User: How does this nanobody sit on its target, the bacterial antitoxin HigA?

Target: MDDLDKYHEEQMAKDPEYAAAYRALQPEYDIIDALITARAEGNLTQRELAERCGMRQSALARIESGNANPTLKTLKQLAEGMGKELRISFV

Starting design: QVQLVETGGGLVQPGGSLRLSCAASGFSISIADSGWARQVPGKGLEWVSYIIPLNLPGYQDSVKGRFTISRDNAKSTVYLQMNSLKPEDTAVYYCATRGRFRFGSSFSESWGQGTQVTVSS

Computed backbone of the complex, before any changes:
């Protein structure tokens, strides 16, 4: 566990506003992580995947950097471009 | 290769302000955890502030309301704006970063060489 992880965990325990904000970000983190991982495992660049999906490379870059919140339609396009199925659950 | 270069340190009067910069290369800071730690003379290293992806900042209690962490993804730079500086803020300040997502960023914790901040009363 890195020093940054330790400090983050301390803030989670001591600061309810930080903890609530962090938990609210988990779906976005999960989308970013899943997208980057699937693209990397498929050996696709951002440009190649964006081309397959008919979107600008800059739009994909914004999604992967957390600077854009993709629509469900966009997620479906990305999954199709990678040859993947999109599955969503509430837990 | 991940490289972090800190700038912006110096000598300042109590109540003054400084802005530290941490220029990063070799990875994407937008999806990395980044932060500032300081080495206070005669004490160990302590975390001051950090920012994780989607711009969620955290602060040590002693600097809340006085320090602001931010980043500029286009310039690949993390900032620490330090206002209302006190003599107890005197330290060497180090920038550190670590990837949060395995395929999106650099890997293990990386550190800069540090920049001296001296608050003279």
């Amino acid at each position: 566990m890195d020093d940054l992880d330790k400090y983050h965990e301390e803030q989670m325990a001591k600061d309810p506003e930080y903890a609530a904000a962090y938990r609210a970000l988990q779906p976005e983190y999960d989308i970013i992580d899943a997208l980057i991982t699937a693209r990397a495992e498929g050996n696709l660049t951002q440009r190649e995947l964006a081309e397959r999906c008919g979107m600008r490379q800059s739009a994909l870059a914004r999604i992967e950097s957390g600077n854009a919140n993709p629509t469900l339609k966009t997620l479906k396009q990305l999954a199709e471009g990678m040859g993947k199925e999109l599955r969503i659950s509430f837990v | 290769q991940v490289q972090l270069v800190e700038t912006g340190g110096g000598l300042v009067q109590p109540g003054g302000s400084l802005r530290l910069s941490c220029a990063a290369s070799g990875f994407s800071i937008s999806i990395a955890d980044s932060g500032w730690a300081r080495q206070v003379p005669g004490k160990g290293l302590e975390w001051v502030s950090y920012i994780i992806p989607l711009n969620l900042p955290g602060y040590q209690d002693s600097v809340k309301g006085r320090f602001t962490i931010s980043r500029d993804n286009a310039k690949s730079t993390v900032y620490l704006q330090m206002n209302s500086l006190k003599p107890e803020d005197t330290a060497v300040y180090y920038c550190a970063t670590r990837g949060r997502f395995r395929f999106g960023s650099s890997f293990s914790e990386s550190w800069g060489q540090g920049t001296q901040v001296t608050v003279s009363s």

Model: Numbering runs sequentially along each chain. The binder's CDR2 and nearby framework lie against target Tyr7, Tyr18, Tyr22 and Tyr29. CDR3 reaches both the acidic N-terminus and the helix carrying Ile32, while CDR1 rests on Ser65. Structures and outcomes here are all computed, with predictions rather than assays deciding each verdict.

User: The first round is F101Y/E109Q. Phe101 packs against target Tyr29, Ile32 and Asp33; Glu109 hydrogen-bonds to the target backbone at Asp3 and Leu4. Does this weaken the interaction?

Model: Yes, greatly, in the prediction. No reliable pose emerges. Glutamine should ease repulsion from the acidic N-terminus but may accept backbone hydrogen bonds less well; neither replacement is isolated.

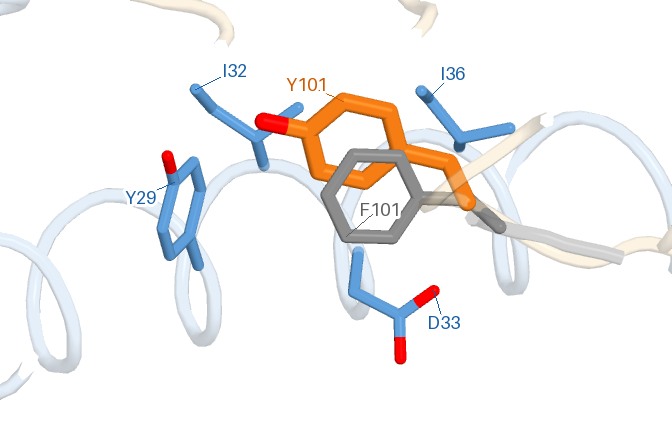
F101Y beside target Tyr29, Ile32, Asp33 and Ile36, with the old side chain gray, the new orange and target residues blue. Dashes in these pictures mark polar contacts in a single prediction; the discussion ignores those that don't recur across predictions.

User: Leu56 nestles among target Tyr18, Ala21, Tyr22 and Leu25, Gly58 grazes Tyr18, and Arg100 hydrogen-bonds to Tyr22. With L56I/G58A/R100L, does the binder hold differently?

Model: Yes, it is predicted to lose much of its hold, and its placement becomes uncertain. Isoleucine branches nearer the backbone and may fit leucine's niche poorly.

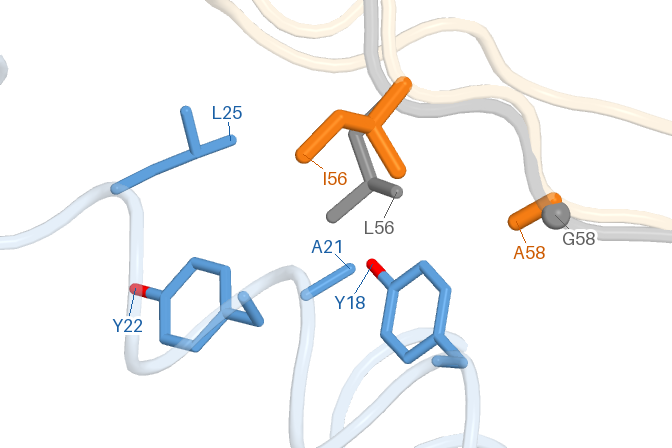
L56I/G58A overlaid on the earlier pose, near target Tyr18, Ala21, Tyr22 and Leu25.

User: Ile31 touches target Ser65, Tyr59's backbone bonds to Tyr7 and Gln11, and Phe103 lies on Thr37 and Ala40. Which way does binding move with I31T/Y59N/F103Y?

Model: Downward, by prediction. Tyr103 keeps the same partners, but Thr31 and Asn59 only brush the target, so their weakened contacts may explain the drop.

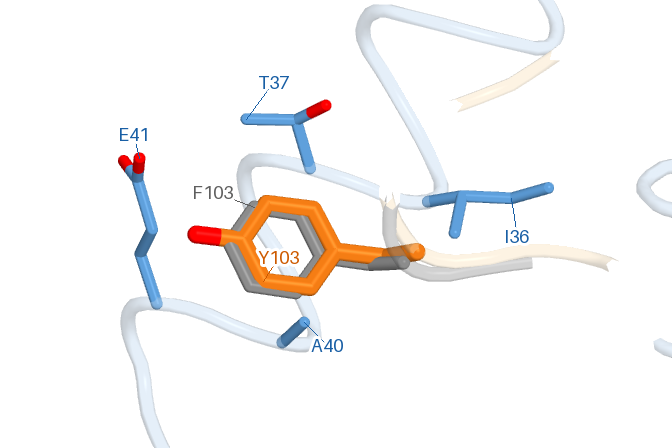
F103Y beside target Ile36, Thr37, Ala40 and Glu41.

User: L56V/E109V alters the leucine by target Tyr18 and Tyr22 and the glutamate at the target's N-terminus. Stronger or weaker than the running best?

Model: Much weaker, as modelled, with no dependable pose. Valine is probably too short at 56, and its side chain cannot hydrogen-bond at 109.

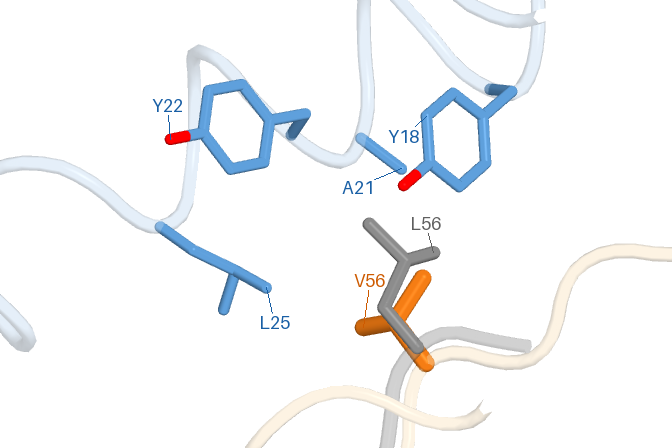
L56V overlaid on the earlier pose, near target Tyr18, Ala21, Tyr22 and Leu25.

User: Ile52 packs on target Tyr22 and Tyr29, Tyr59 bonds to Tyr7 and Gln11, and Arg100 to Tyr22. Does I52M/Y59S/R100I compromise recognition?

Model: Yes, predicted recognition suffers badly. Without a trustworthy pose the cause is unclear, though losing polarity at 100 or bulk at 59 could matter.

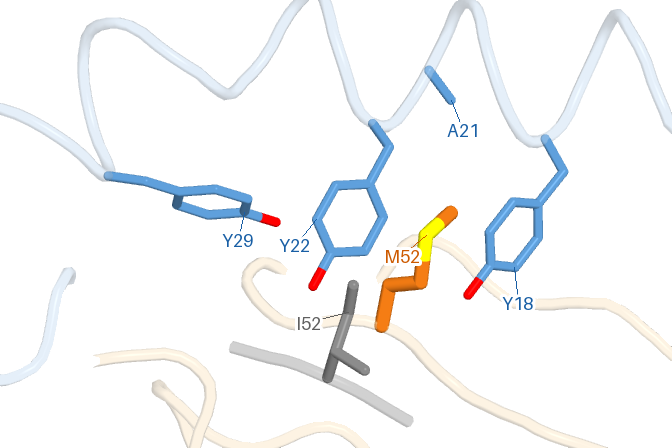
I52M beside target Tyr18, Ala21, Tyr22 and Tyr29.

User: Does G58A/R100H weaken the interaction? Gly58 just reaches target Tyr18, and Arg100 has its bond to Tyr22.

Model: No, the modelled interaction tightens, making this the running best. Ala58 packs on target Tyr18, His100 on Tyr29, and binder Tyr50 gains a hydrogen bond to His8. A methyl and a ring plausibly suit these aromatic surfaces, though their shares cannot be separated.

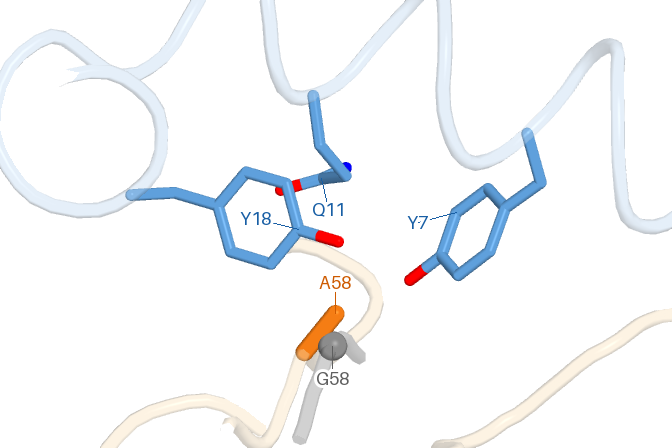
G58A beside target Tyr7, Gln11 and Tyr18.

User: Ile52 now packs on target Tyr22, while Phe101 and Ser105 have no lasting contacts. Does the I52D/F101Y/S105R variant hold differently?

Model: Yes, its predicted hold is far poorer. Asp52 hydrogen-bonds to target Tyr29 and Tyr101 to Tyr22, while Arg105 finds no steady partner. Binder Pro53 loses its backbone bond to Tyr29 and Glu109 nears Asp2 and Asp3, but these shifts hardly explain so large a fall.

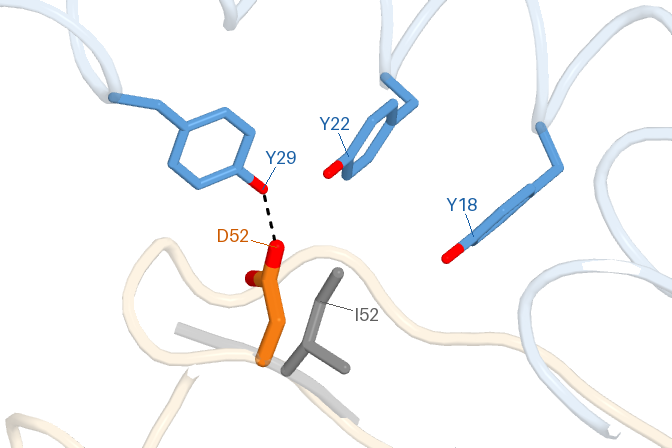
I52D beside target Tyr18, Tyr22 and Tyr29.

User: Binder Asp33 grazes target Leu4, and Tyr59's backbone bonds to Tyr7. Where does D33S/Y59L take binding?

Model: Sharply downward in the prediction, leaving no credible pose. Those light contacts don't explain it; either residue may help shape the binder's loops.

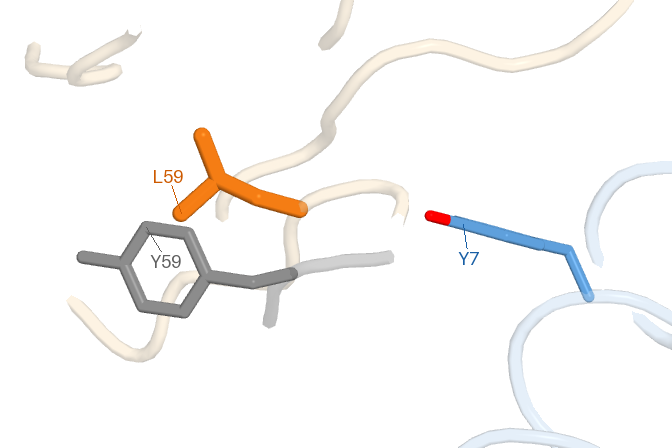
Y59L beside target Tyr7.

User: Tyr50 contacts target Leu4, Tyr7, His8 and Tyr18, Arg98 forms a salt bridge with Asp5, and Phe103 now touches Tyr29, Ile32 and Ser65. Is Y50D/R98A/F103V stronger or weaker?

Model: Far weaker, by prediction, and it cannot be placed reliably. Removing a well-packed ring and a positive charge while adding an acid probably suits this acidic region poorly.

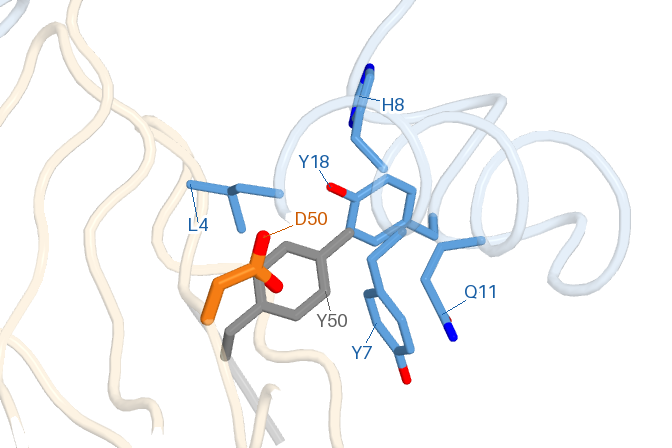
Y50D beside target Leu4, Tyr7, His8, Gln11 and Tyr18.

User: Ala58 rests on target Tyr18, Arg102 pairs with Asp30 and Asp33, and Phe103 lies against Tyr29 and Ile32. Does A58Q/R102V/F103L compromise recognition?

Model: Yes, predicted recognition declines and the pose shifts. Gln58 hydrogen-bonds to target Tyr7, but Val102 and Leu103 merely skim Tyr29. The lost salt bridges are a likely cost.

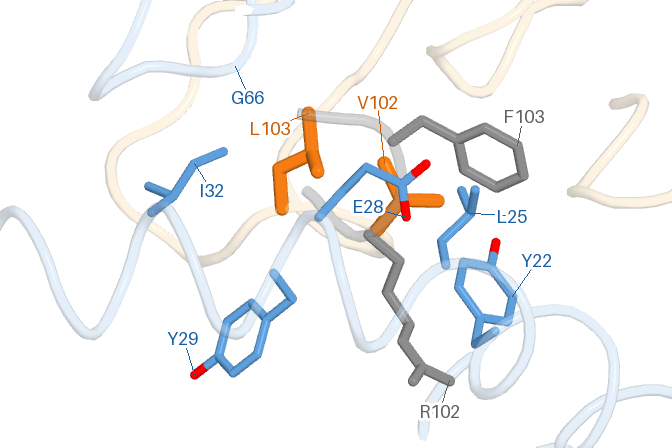
R102V/F103L with the old binder overlaid on the new pose, near target Tyr22, Leu25, Glu28, Tyr29 and Ile32.

User: Ile52 packs on target Tyr22, Pro57 grazes Tyr18, and Phe101 lacks a steady partner. Does I52D/P57R/F101Y weaken the interaction?

Model: No, it is predicted to tighten, and this becomes the running best. Asp52 packs on and hydrogen-bonds to target Tyr29, and binder Glu109 bonds to Leu4's backbone. Arg57 and Tyr101 contribute little direct contact. I52D/F101Y fared badly alongside S105R, so context evidently matters; Arg57 might act through loop shape or charge.

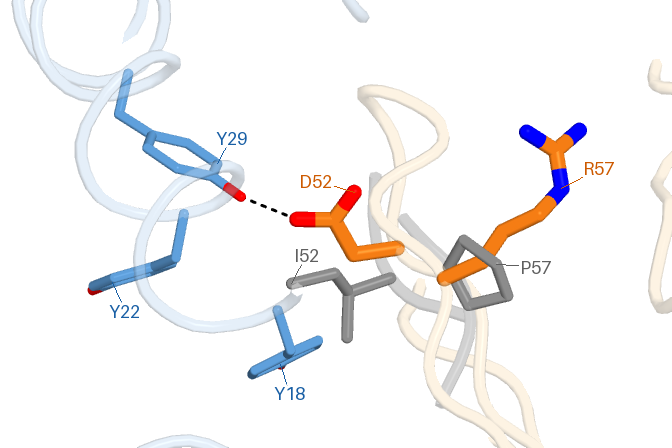
I52D/P57R beside target Tyr18, Tyr22 and Tyr29.

User: Binder Asp33 brushes target Leu4, Leu54 sits among Leu25, Glu28, Tyr29 and Gly66, and Arg102 bridges to target Asp30 and Asp33. Does D33A/L54V/R102K change the hold?

Model: Yes, the computed hold drops steeply, with no convincing pose. Valine may underfill Leu54's site, and lysine may span two acids less well than arginine.

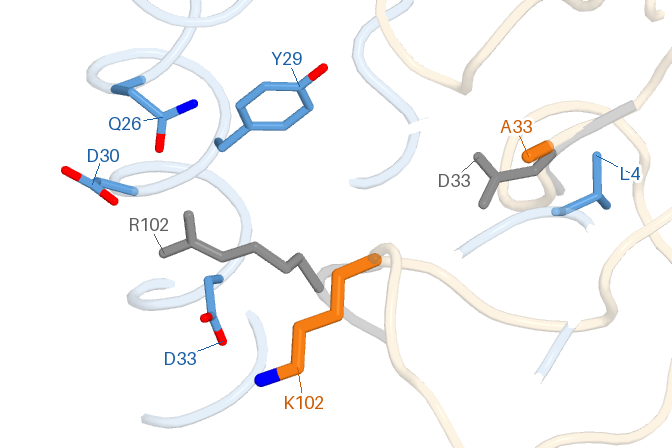
D33A/R102K overlaid on the earlier pose, near target Leu4, Gln26, Tyr29, Asp30 and Asp33.

User: L54N/L56Y changes the leucines lying against target Leu25 and Tyr29, and Tyr18 and Tyr22, respectively. Which direction does binding go?

Model: Far downward, as predicted, and the pose is unresolved. Asparagine probably gives up hydrophobic packing, while tyrosine may crowd its niche.

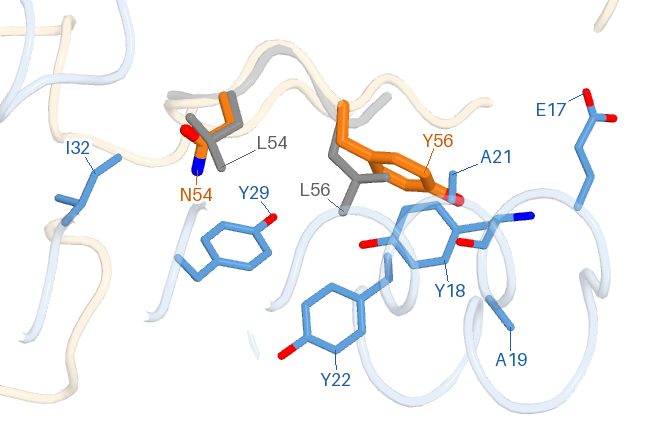
L54N/L56Y overlaid on the earlier pose, near target Tyr18, Ala21, Tyr22, Tyr29 and Ile32.

User: Ser30 grazes target Ser65 and Asn67, Ile31 packs on Ser65, and Tyr59 now only skims Tyr7 and Gln11. Is S30N/I31K/Y59W stronger or weaker?

Model: Neither; predicted binding is about equal, so the running best stays. Asn30 packs on target Ser65, Lys31 brushes Gln46 and Glu64, and Trp59 keeps tyrosine's light contacts. CDR1's edge seems tolerant, and tryptophan may preserve useful aromatic bulk.

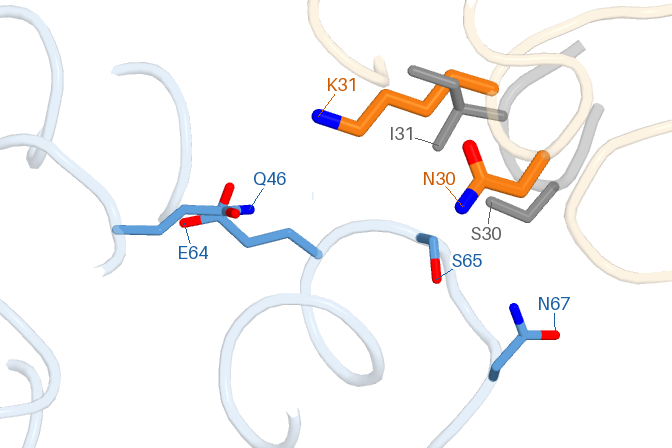
S30N/I31K beside target Gln46, Glu64, Ser65 and Asn67.

User: Pro53 brushes target Ser65, Leu54 contacts Leu25, Glu28, Tyr29 and Gly66, and Gly104 grazes Ile36. Does P53V/L54S/G104S compromise recognition?

Model: Yes, severely, according to the prediction. Val53 packs on target Tyr29 and Ser104 skims Asp33, but Ser54 retains only Leu25 and Tyr29. Salt bridges from binder Lys64 to Asp15 and Arg102 to Asp33 also vanish. Serine is probably too small to replace leucine here.

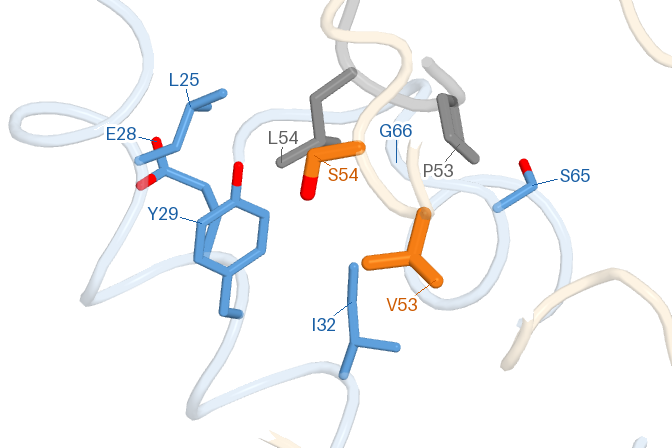
P53V/L54S beside target Leu25, Glu28, Tyr29, Ile32, Ser65 and Gly66.

User: Arg98 pairs with target Asp2 and Asp5, Phe103 packs on Tyr29, Ile32 and Ser65, and Ser105 has no steady contact. Does R98K/F103A/S105R weaken the interaction?

Model: No, the predicted interaction tightens, giving a new running best. Lys98 keeps the bridge to target Asp5, Ala103 packs on Ile36, and binder Tyr101 settles onto Tyr29 and Ile32, perhaps using room vacated by phenylalanine. Arg105 has no steady partner, and no single replacement can take the credit.

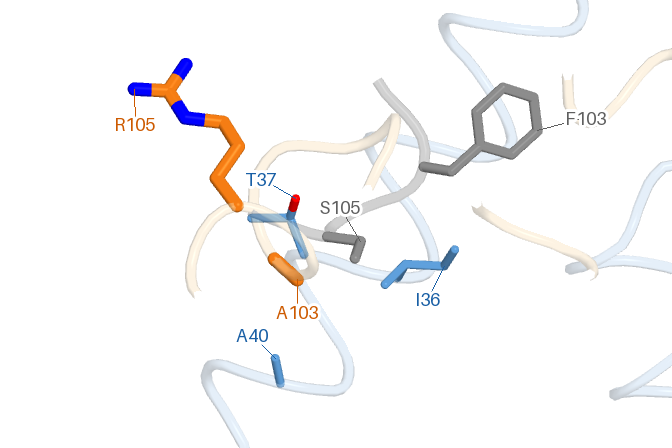
F103A/S105R with the old binder overlaid on the new pose, near target Ile36, Thr37 and Ala40.

User: Which design comes out best overall?

Model: That last one, carrying I52D/P57R/G58A/R98K/R100H/F101Y/F103A/S105R. It is predicted to bind far better than the start, with a confidently modelled interface.

Final design: QVQLVETGGGLVQPGGSLRLSCAASGFSISIADSGWARQVPGKGLEWVSYIDPLNLRAYQDSVKGRFTISRDNAKSTVYLQMNSLKPEDTAVYYCATKGHYRAGRSFSESWGQGTQVTVSS

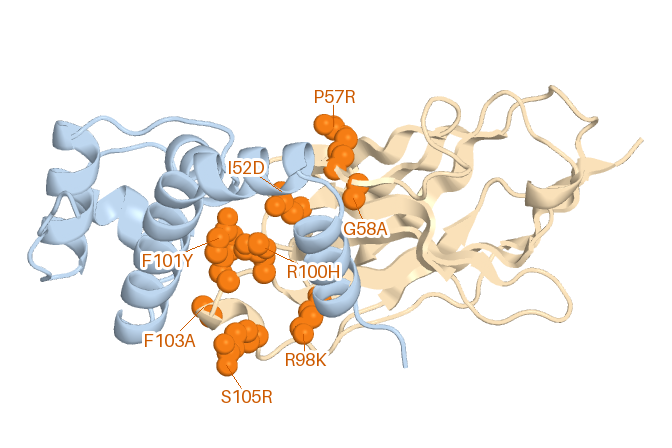
The whole final complex, target pale blue and binder pale orange, with side chains that differ from the start as orange spheres.

User: What does this target want from a binder?

Model: The predictions favor covering its tyrosines with closely fitting side chains: leucines at binder positions 54 and 56, tyrosine at 50 and alanine at 58. Around target Tyr29, they favor a hydrogen-bonding Asp52 and rings at 100 and 101, with a small residue at 103 against Ile36, though these work in context. They also favor positive charges at 98 and 102, facing target Asp5 and Asp33, and Glu109 bonding to the N-terminal backbone.

Since replacements always came in groups, the cautions are inferences: avoid reshaping either leucine, putting an acid at 50, losing aromatic bulk at 59, or replacing binder Asp33, Arg102 or Glu109. Every variant that did so is predicted to bind more weakly.